A surface that mixes hydrocarbon with charge poses two problems at once: a binder has to cover the nonpolar side chains without stranding the charged ones away from water or a partner. The target here, a regulatory protein from Micrococcales (possibly a single domain of it), presents such a mix, with valines and leucines on strands close to acidic and basic residues.

Target sequence: MRQIPVDQAALGGLVAVGVRPKMIRPDGGQGEPHQKGNADGLPVWSVEVLRRGDAEEASELLNVSVASSTRPEADGPVTFSGLAGIPWNFNGKSGVAFVAAGVSPASGSGRQGSKPGAEG

The binder is a 117-residue nanobody, and its starting sequence is: EVQLVESGGGLVQPGGSLRLSCVGSGREVSFILAGWYRQAPGQEPEFLARIFEDGSTSYADSVKGRFTISRDLAKSTVYLQMDYLKPEDTAVYYCNALPRSELKLAWGQGTQVTVSS

This is the structural model for those sequences.
């Protein structure tokens, strides 16, 4: 399945509201949970972000999977590197899974103030 | 520092109703999103309802049709109306909110709801 690059700047800013290890359970959900690893063996994290809406689109929460050897520091405004969507279809349902190569703070702490909304 | 205070919990009979309130500190506090969660002893917190700054809402399937989230923007207050309460709704109820001023989630300390005859 191809990844579709996402123009993150067009999303209007993303605010991280949680970081959790992305857990899987072997044996069809009966085994002990452990953190998912990517193809390179790096731990995978789920970064929950708010995309604020506007007059045309409602606000929404997204989960972005990021592989990193350590827990990403993501609390507040963030920028993802390599943000992409993976469309999926299963049993008549469809959606988009989000992935990124990395995440870093995007507070604009040295430029426009302490938060993304300062642009508006 | 943003602080949230829940109120409106208490003892209620099965089939009854309760309205919880979550008030932000200060008159100038506005929220980009706010939500309600509950936790029974020894359990993980359970998401119940969420409201975004544009007024849109979402609900957990377990409470859809019985619980309603709403807000009063002038009072910086978020409400959870709980109808047709059942003993399994017994828990400590927490609100959280993402204040516009800090862009970091704040949580309340919780209010007890007990559904019992």
């Amino acid at each position: 399945m191809r990844q579709i690059p996402v123009d993150q700047a067009a999303l209007g800013g993303l605010v991280a509201v949680g970081v959790r290890p992305k857990m899987i359970r072997p044996d069809g959900g009966q085994g002990e949970p452990h953190q998912k690893g990517n193809a390179d063996g790096l731990p995978v994290w789920s970064v929950e972000v708010l995309r604020r809406g506007d007059a045309e689109e409602a606000s929404e929460l997204l989960n972005v999977s990021v592989a990193s050897s350590t827990r990403p520091e993501a609390d507040g405004p963030v920028t993802f590197s390599g943000l992409a969507g993976i469309p999926w279809n299963f049993n008549g349902k469809s959606g988009v899974a989000f992935v990124a190569a990395g995440v870093s703070p995007a507070s604009g702490s040295g430029r426009q103030g302490s938060k993304p909304g300062a642009e508006g | 520092e943003v602080q949230l205070v829940e109120s409106g919990g208490g003892l209620v009979q099965p089939g009854g109703s309760l309205r919880l309130s979550c008030v932000g500190s200060g008159r100038e506090v506005s929220f980009i999103l706010a939500g309600w969660y509950r936790q029974a002893p020894g359990q993980e917190p359970e998401f119940l309802a969420r409201i975004f700054e544009d007024g849109s809402t979402s609900y957990a399937d377990s409470v859809k049709g019985r619980f309603t989230i709403s807000r009063d923007l002038a009072k910086s207050t978020v409400y959870l109306q709980m109808d047709y309460l059942k003993p399994e709704d017994t828990a400590v109820y927490y609100c959280n909110a993402l204040p516009r001023s800090e862009l970091k989630l704040a949580w309340g300390q919780g209010t007890q709801v007990t559904v019992s005859s």

Both chains are numbered sequentially, with no antibody scheme. All structures and outcomes here are computed, and none has been confirmed by experiment. Each candidate adds swaps to the baseline, the best design so far. At first that is the starting design, which cannot be placed on the target with confidence.

The likely effect of L33G/F52Y, in CDR1 and CDR2, is that binding gets weaker. Glycine removes a hydrophobic side chain and loosens the backbone, while tyrosine adds a hydroxyl to an aromatic ring. Neither this candidate nor the baseline has a dependable placement, so contacts cannot explain the difference. Both swaps are dropped.

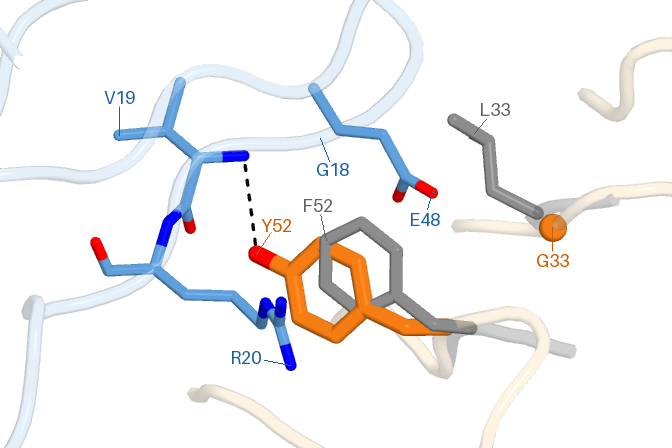
L33G/F52Y near target V19, R20 and E48, with the old binder laid onto the new pose; in close-ups, old side chains are gray, new ones orange and target residues blue. Only one of the repeated predictions is pictured each time, with dashes for its possible hydrogen bonds; some don't hold up in repeat predictions, and the text doesn't count them.

Computationally, the binder carrying I32L/F52L compares favorably with the baseline. A credible pose emerges, with binder L32 in CDR1 resting against target L50 and R52, and binder L52 in CDR2 against target L61. Leucine plausibly suits these neighbors, since even arginine has a hydrocarbon stem to lean on. The two swaps cannot be credited separately, and both enter the baseline.

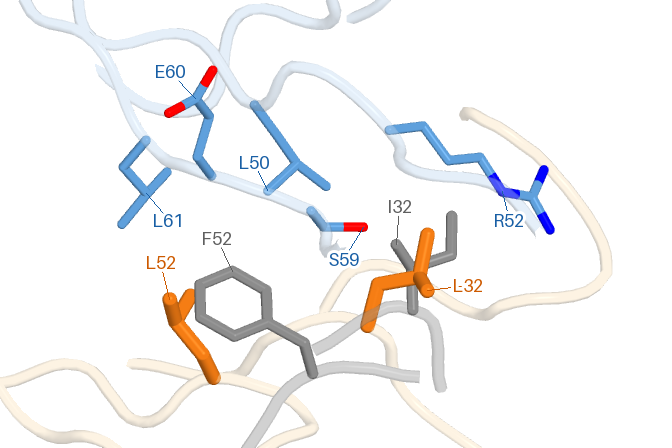
I32L/F52L beside target L50, R52 and L61.

Modelling suggests that L52Y/N96Y greatly hinders recognition of the target. In the baseline, binder L52 meets target L61, and N96 at the base of CDR3 only grazes target V17. With tyrosine at both positions, the binder can no longer be placed reliably. One or both rings may be too bulky, and the pair is discarded.

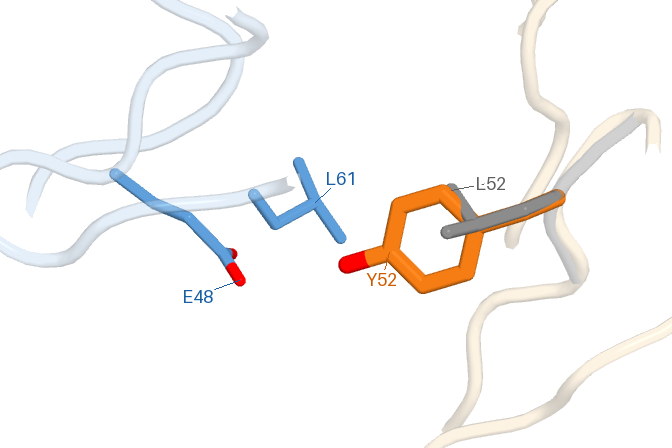
L52Y laid onto the earlier design's pose, near target E48 and L61.

Should A34S/K104R be adopted, the target is expected to be held more tightly. Binder position 34 in CDR1 has no consistent contact as alanine or serine. In CDR3, R104 reaches target P77, where lysine had no regular partner, perhaps because arginine's flat tip offers more surface. Binder E102 gains a backbone hydrogen bond to target R52, although binder L52 and L103 lose target L61 and V15, respectively. Both swaps are carried forward.

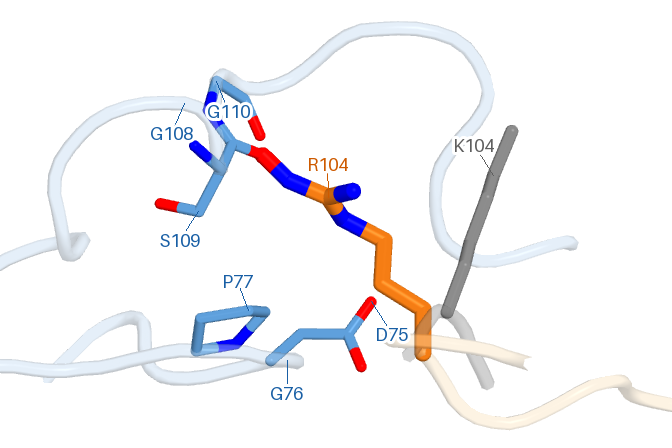
K104R beside target D75, G76 and P77.

Predicted engagement of the target by the R50M/R100E variant wanes sharply. Binder R50 in CDR2 had formed a salt bridge with target E48, and R100 in CDR3 a backbone hydrogen bond to target R52. The candidate removes both positive charges, adds a negative one and has no trustworthy pose. Losing the salt bridge is a possible cause, but this pair cannot establish it. The baseline stands.

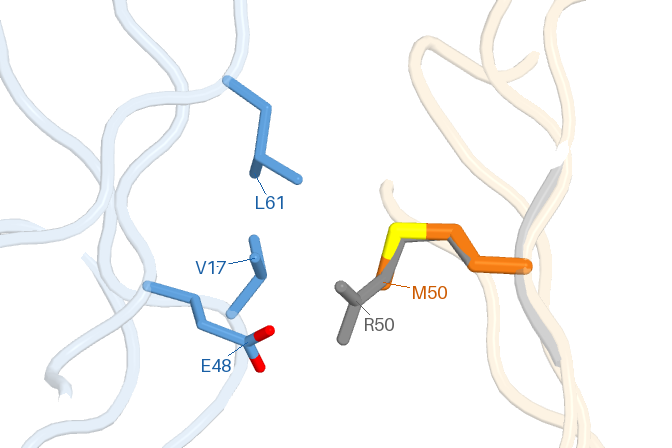
R50M laid onto the earlier design's pose, near target V17, E48 and L61.

The likely effect of V29I/P99A is that binding gets neither stronger nor weaker. Binder position 29 in CDR1 has no lasting contact with either side chain, and position 99 in CDR3 just brushes target R52 as proline or alanine. Both seem to lie at the margins of the interface, and neither swap is kept.

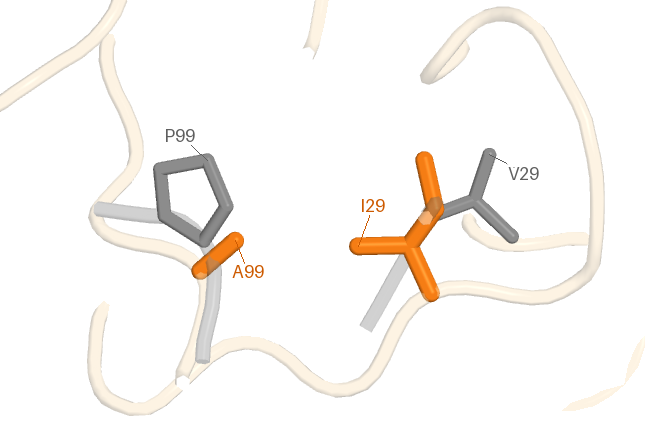
V29I/P99A, with no target residue close enough to be drawn.

In the computation, the binder carrying R50E/L103Y binds comparably to the baseline. Binder E50 trades the salt bridge for a like charge near target E48, but lies against target L61, as binder L52 now does again. Y103 in CDR3 keeps leucine's contact with target P77 and adds target R52, while binder L98 loses target V15. The added packing may offset the repulsion; either way, the salt bridge is not indispensable here. The baseline is unchanged.

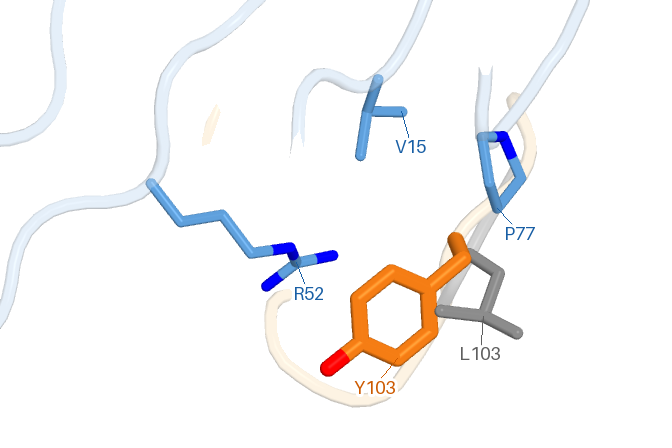
L103Y beside target V15, R52 and P77.

The model suggests that L98I/R100E, both in CDR3, enhances recognition of the target. Binder I98 covers target V15 as leucine did. E100 replaces a backbone hydrogen bond to target R52 with packing and a salt bridge, and as the pose shifts, binder E53 in CDR2 engages that arginine in the same ways. Binder L52 meets target S59, while binder F47 leaves target R20 and binder E102 loses its bond to target R52.

Flanking an arginine with acids is a plausible source of the gain, though neither swap is tested alone. R100E also belonged to the poorly scoring R50M pair, which casts suspicion on the methionine or on that combination. L98I/R100E joins the baseline.

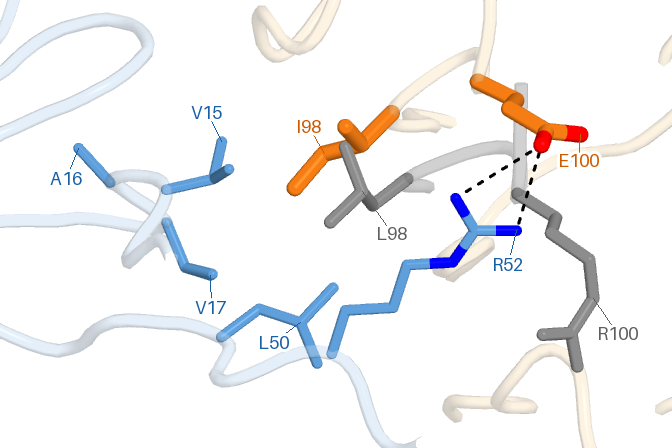
L98I/R100E beside target V15, L50 and R52.

If E100Y/R104K is adopted, the prediction is that the target will be held more weakly. Binder Y100 still leans on target R52 but cannot form a salt bridge. K104 preserves what R104 does in this baseline, lying along target D75 and G76 and pairing with the aspartate. The pose moves, and binder L33 and E53 lose their packing against target L50 and R52, respectively. The missing charge at 100 is the likelier cause, and neither swap is retained.

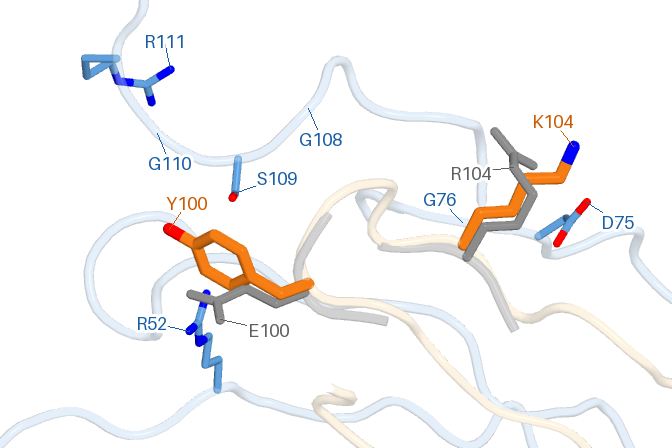
E100Y/R104K beside target R52, D75 and G76.

Modelled engagement by the L52A/I98V variant falls steeply. Both binder side chains shrink: A52 no longer reaches target S59, while V98 keeps target V15 and adds target L50. In the shifted pose, binder E53 loses its hold on target R52, and binder E100 stops resting against that arginine, though it gains a backbone hydrogen bond to it. New framework contacts, including binder Y37 with the backbone of target V17, apparently do not compensate. The pair is set aside.

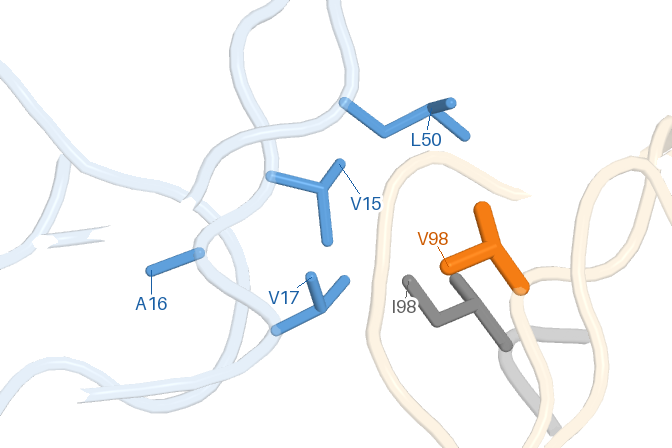
I98V beside target V15, V17 and L50.

The likely effect of L52D/E100W is that binding gets much weaker. Aspartate puts a charge where binder L52 lay against target S59, and tryptophan replaces an acidic partner of target R52 with a large neutral ring. Either could be disruptive, but the candidate has no reliable pose to tell them apart. The baseline stays.

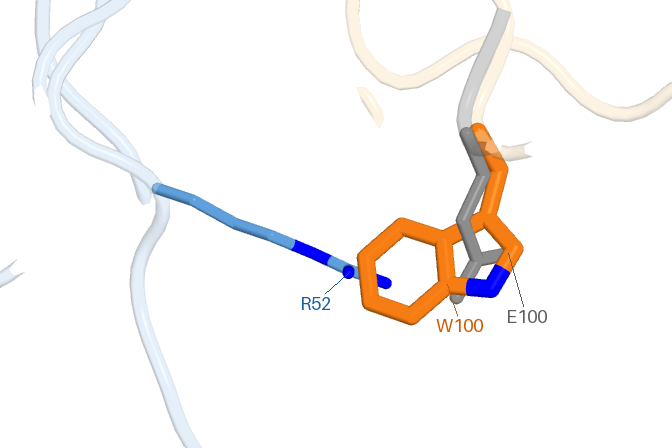
E100W laid onto the earlier design's pose, near target R52.

Computationally, the binder carrying E100P/L103I compares unfavorably with the baseline. Binder P100 offers target R52 only a backbone hydrogen bond, and I103 keeps target P77 but gives up the contact leucine made with target V15. The binder shifts, separating its E53 from target R52 and bringing its R50 near the like charge of target R20. Losing the acidic partners of target R52 probably contributes, and both swaps are left behind.

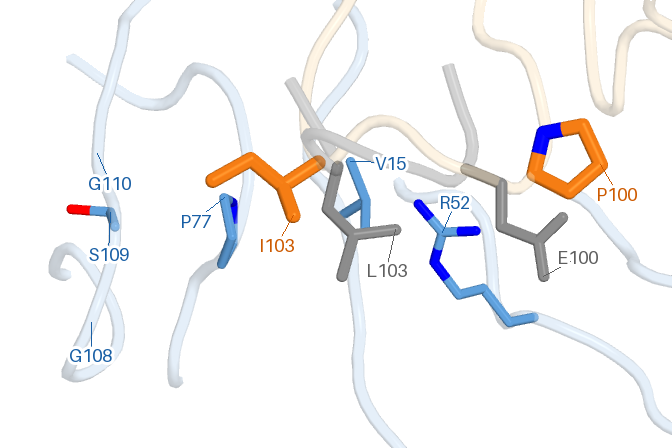
E100P/L103I beside target V15, R52 and P77.

The model indicates that R50A/L105H severely hinders recognition of the target. Binder R50 had paired with target E48 and lain against target L61, while L105 in CDR3 covered target V17. Alanine is too short for the first role and histidine more polar than leucine for the second, and no convincing pose remains. Since glutamate was tolerated at 50 in another pairing, charge alone is an unlikely explanation. Neither swap is adopted.

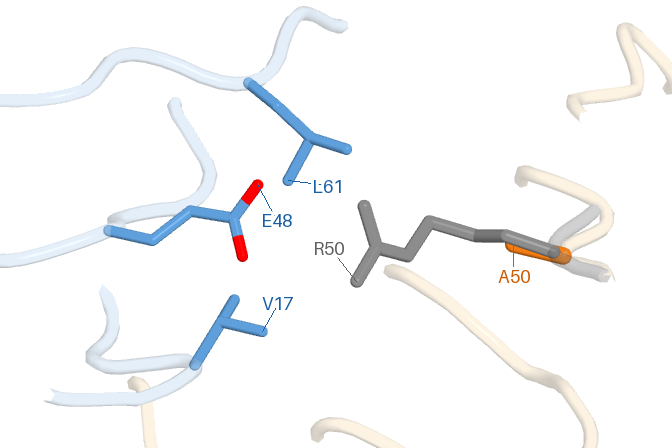
R50A laid onto the earlier design's pose, near target V17, E48 and L61.

Should L103V/R104L be adopted, the target is predicted to be held more weakly. Binder V103 keeps target P77 but exchanges target V15 for R52. L104 cannot form the salt bridge to target D75 and lies against target Q112 instead. The pose shifts, gaining framework hydrogen bonds but again parting binder E53 from target R52. The lost charge pairs may outweigh those gains, and the baseline holds.

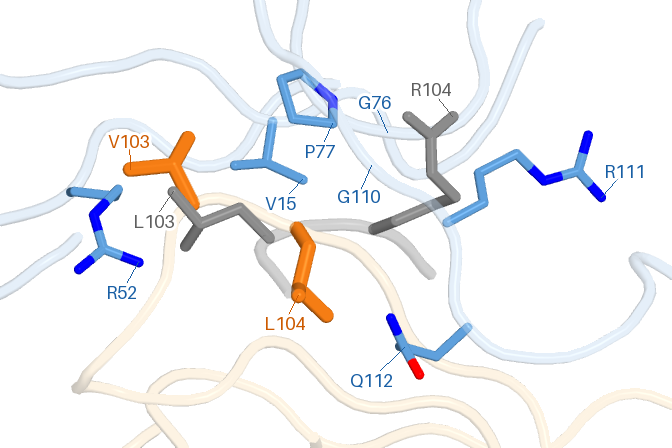
L103V/R104L beside target V15, R52, P77 and Q112.

Computed engagement by the CDR2 variant E53D/D54I drops markedly. Binder D53 keeps its charge but hydrogen-bonds to target S59 instead of pairing with target R52, perhaps because aspartate is one carbon shorter. I54 settles against target A58, which D54 only skimmed. The pose changes, and binder L52, E100 and R104 lose packing against target S59, R52 and D75, respectively. The pair is dropped.

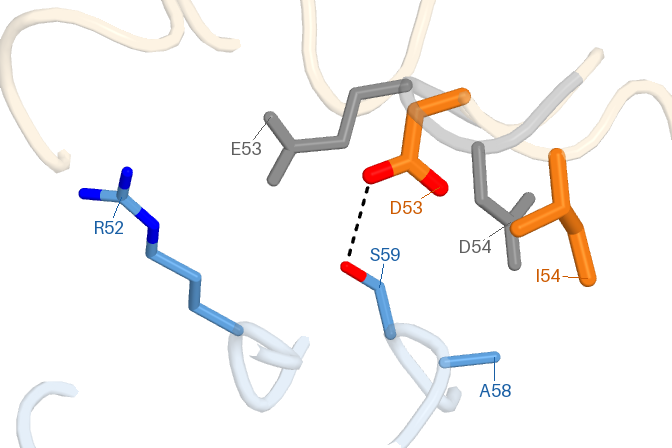
E53D/D54I beside target R52, A58 and S59.

The likely effect of S30K/D54G is that binding gets stronger. Binder K30 in CDR1 brings a like charge near target R52, where serine had no consistent contact, and G54 gives up a faint touch on target A58 and S59. Binder L52 regains target L61, and binder E53 keeps its salt bridge to target R52 but packs less closely. These contacts do not readily explain the gain, though glycine may let CDR2 settle more easily. Both swaps enter the baseline.

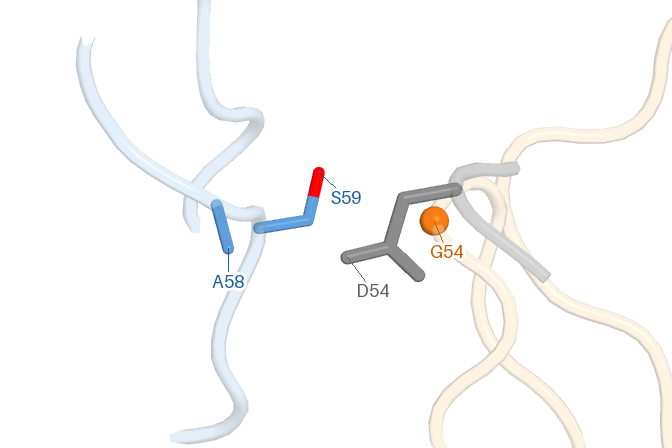
D54G beside target A58 and S59.

In the model, the binder carrying E28G/V29I binds about as well as the baseline. Neither of these CDR1 positions contacts the target consistently before or after, which may be why even removing a charge matters so little. The swaps are not kept.

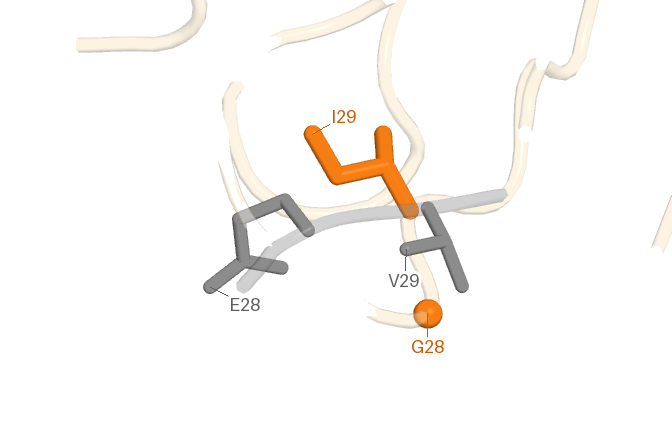
E28G/V29I, with the old binder laid onto the new pose and no target residue close enough to be drawn.

The best design overall carries S30K/I32L/A34S/F52L/D54G/L98I/R100E/K104R. It is predicted to bind far better than the starting design, with moderate confidence in the modelled interface.

Final sequence: EVQLVESGGGLVQPGGSLRLSCVGSGREVKFLLSGWYRQAPGQEPEFLARILEGGSTSYADSVKGRFTISRDLAKSTVYLQMDYLKPEDTAVYYCNAIPESELRLAWGQGTQVTVSS

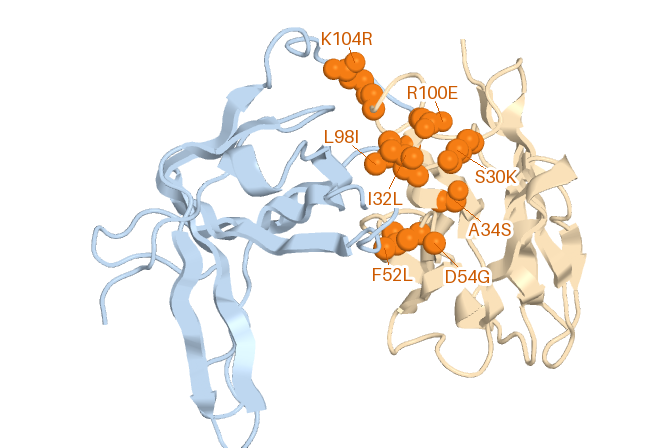
The whole final complex, with the target pale blue, the binder pale orange and side chains that differ from the start as orange spheres.

The predictions favor aliphatic side chains over the target's hydrophobic strands: binder L32 on target L50, L33 and L105 on target V17, I98 on target V15, L103 between target V15 and P77, and L52 on target L61. Around this core they favor complementary charges. Binder E53 and E100 pair with target R52, and binder R104 pairs with target D75 while hydrogen-bonding to the backbone of target S109. Binder R50 pairs with target E48 and covers target L61, although that charge match appears negotiable.

Because the swaps come in pairs, the cautions are inferences. The predictions argue against tyrosine, alanine or aspartate at binder position 52, methionine or alanine at 50, a shorter acid at 53, and neutral replacements for E100 or R104. Binder positions 28, 29 and 99 appear tolerant of the swaps tried. Above all, the predictions favor keeping the strands covered while holding glutamates within reach of target R52.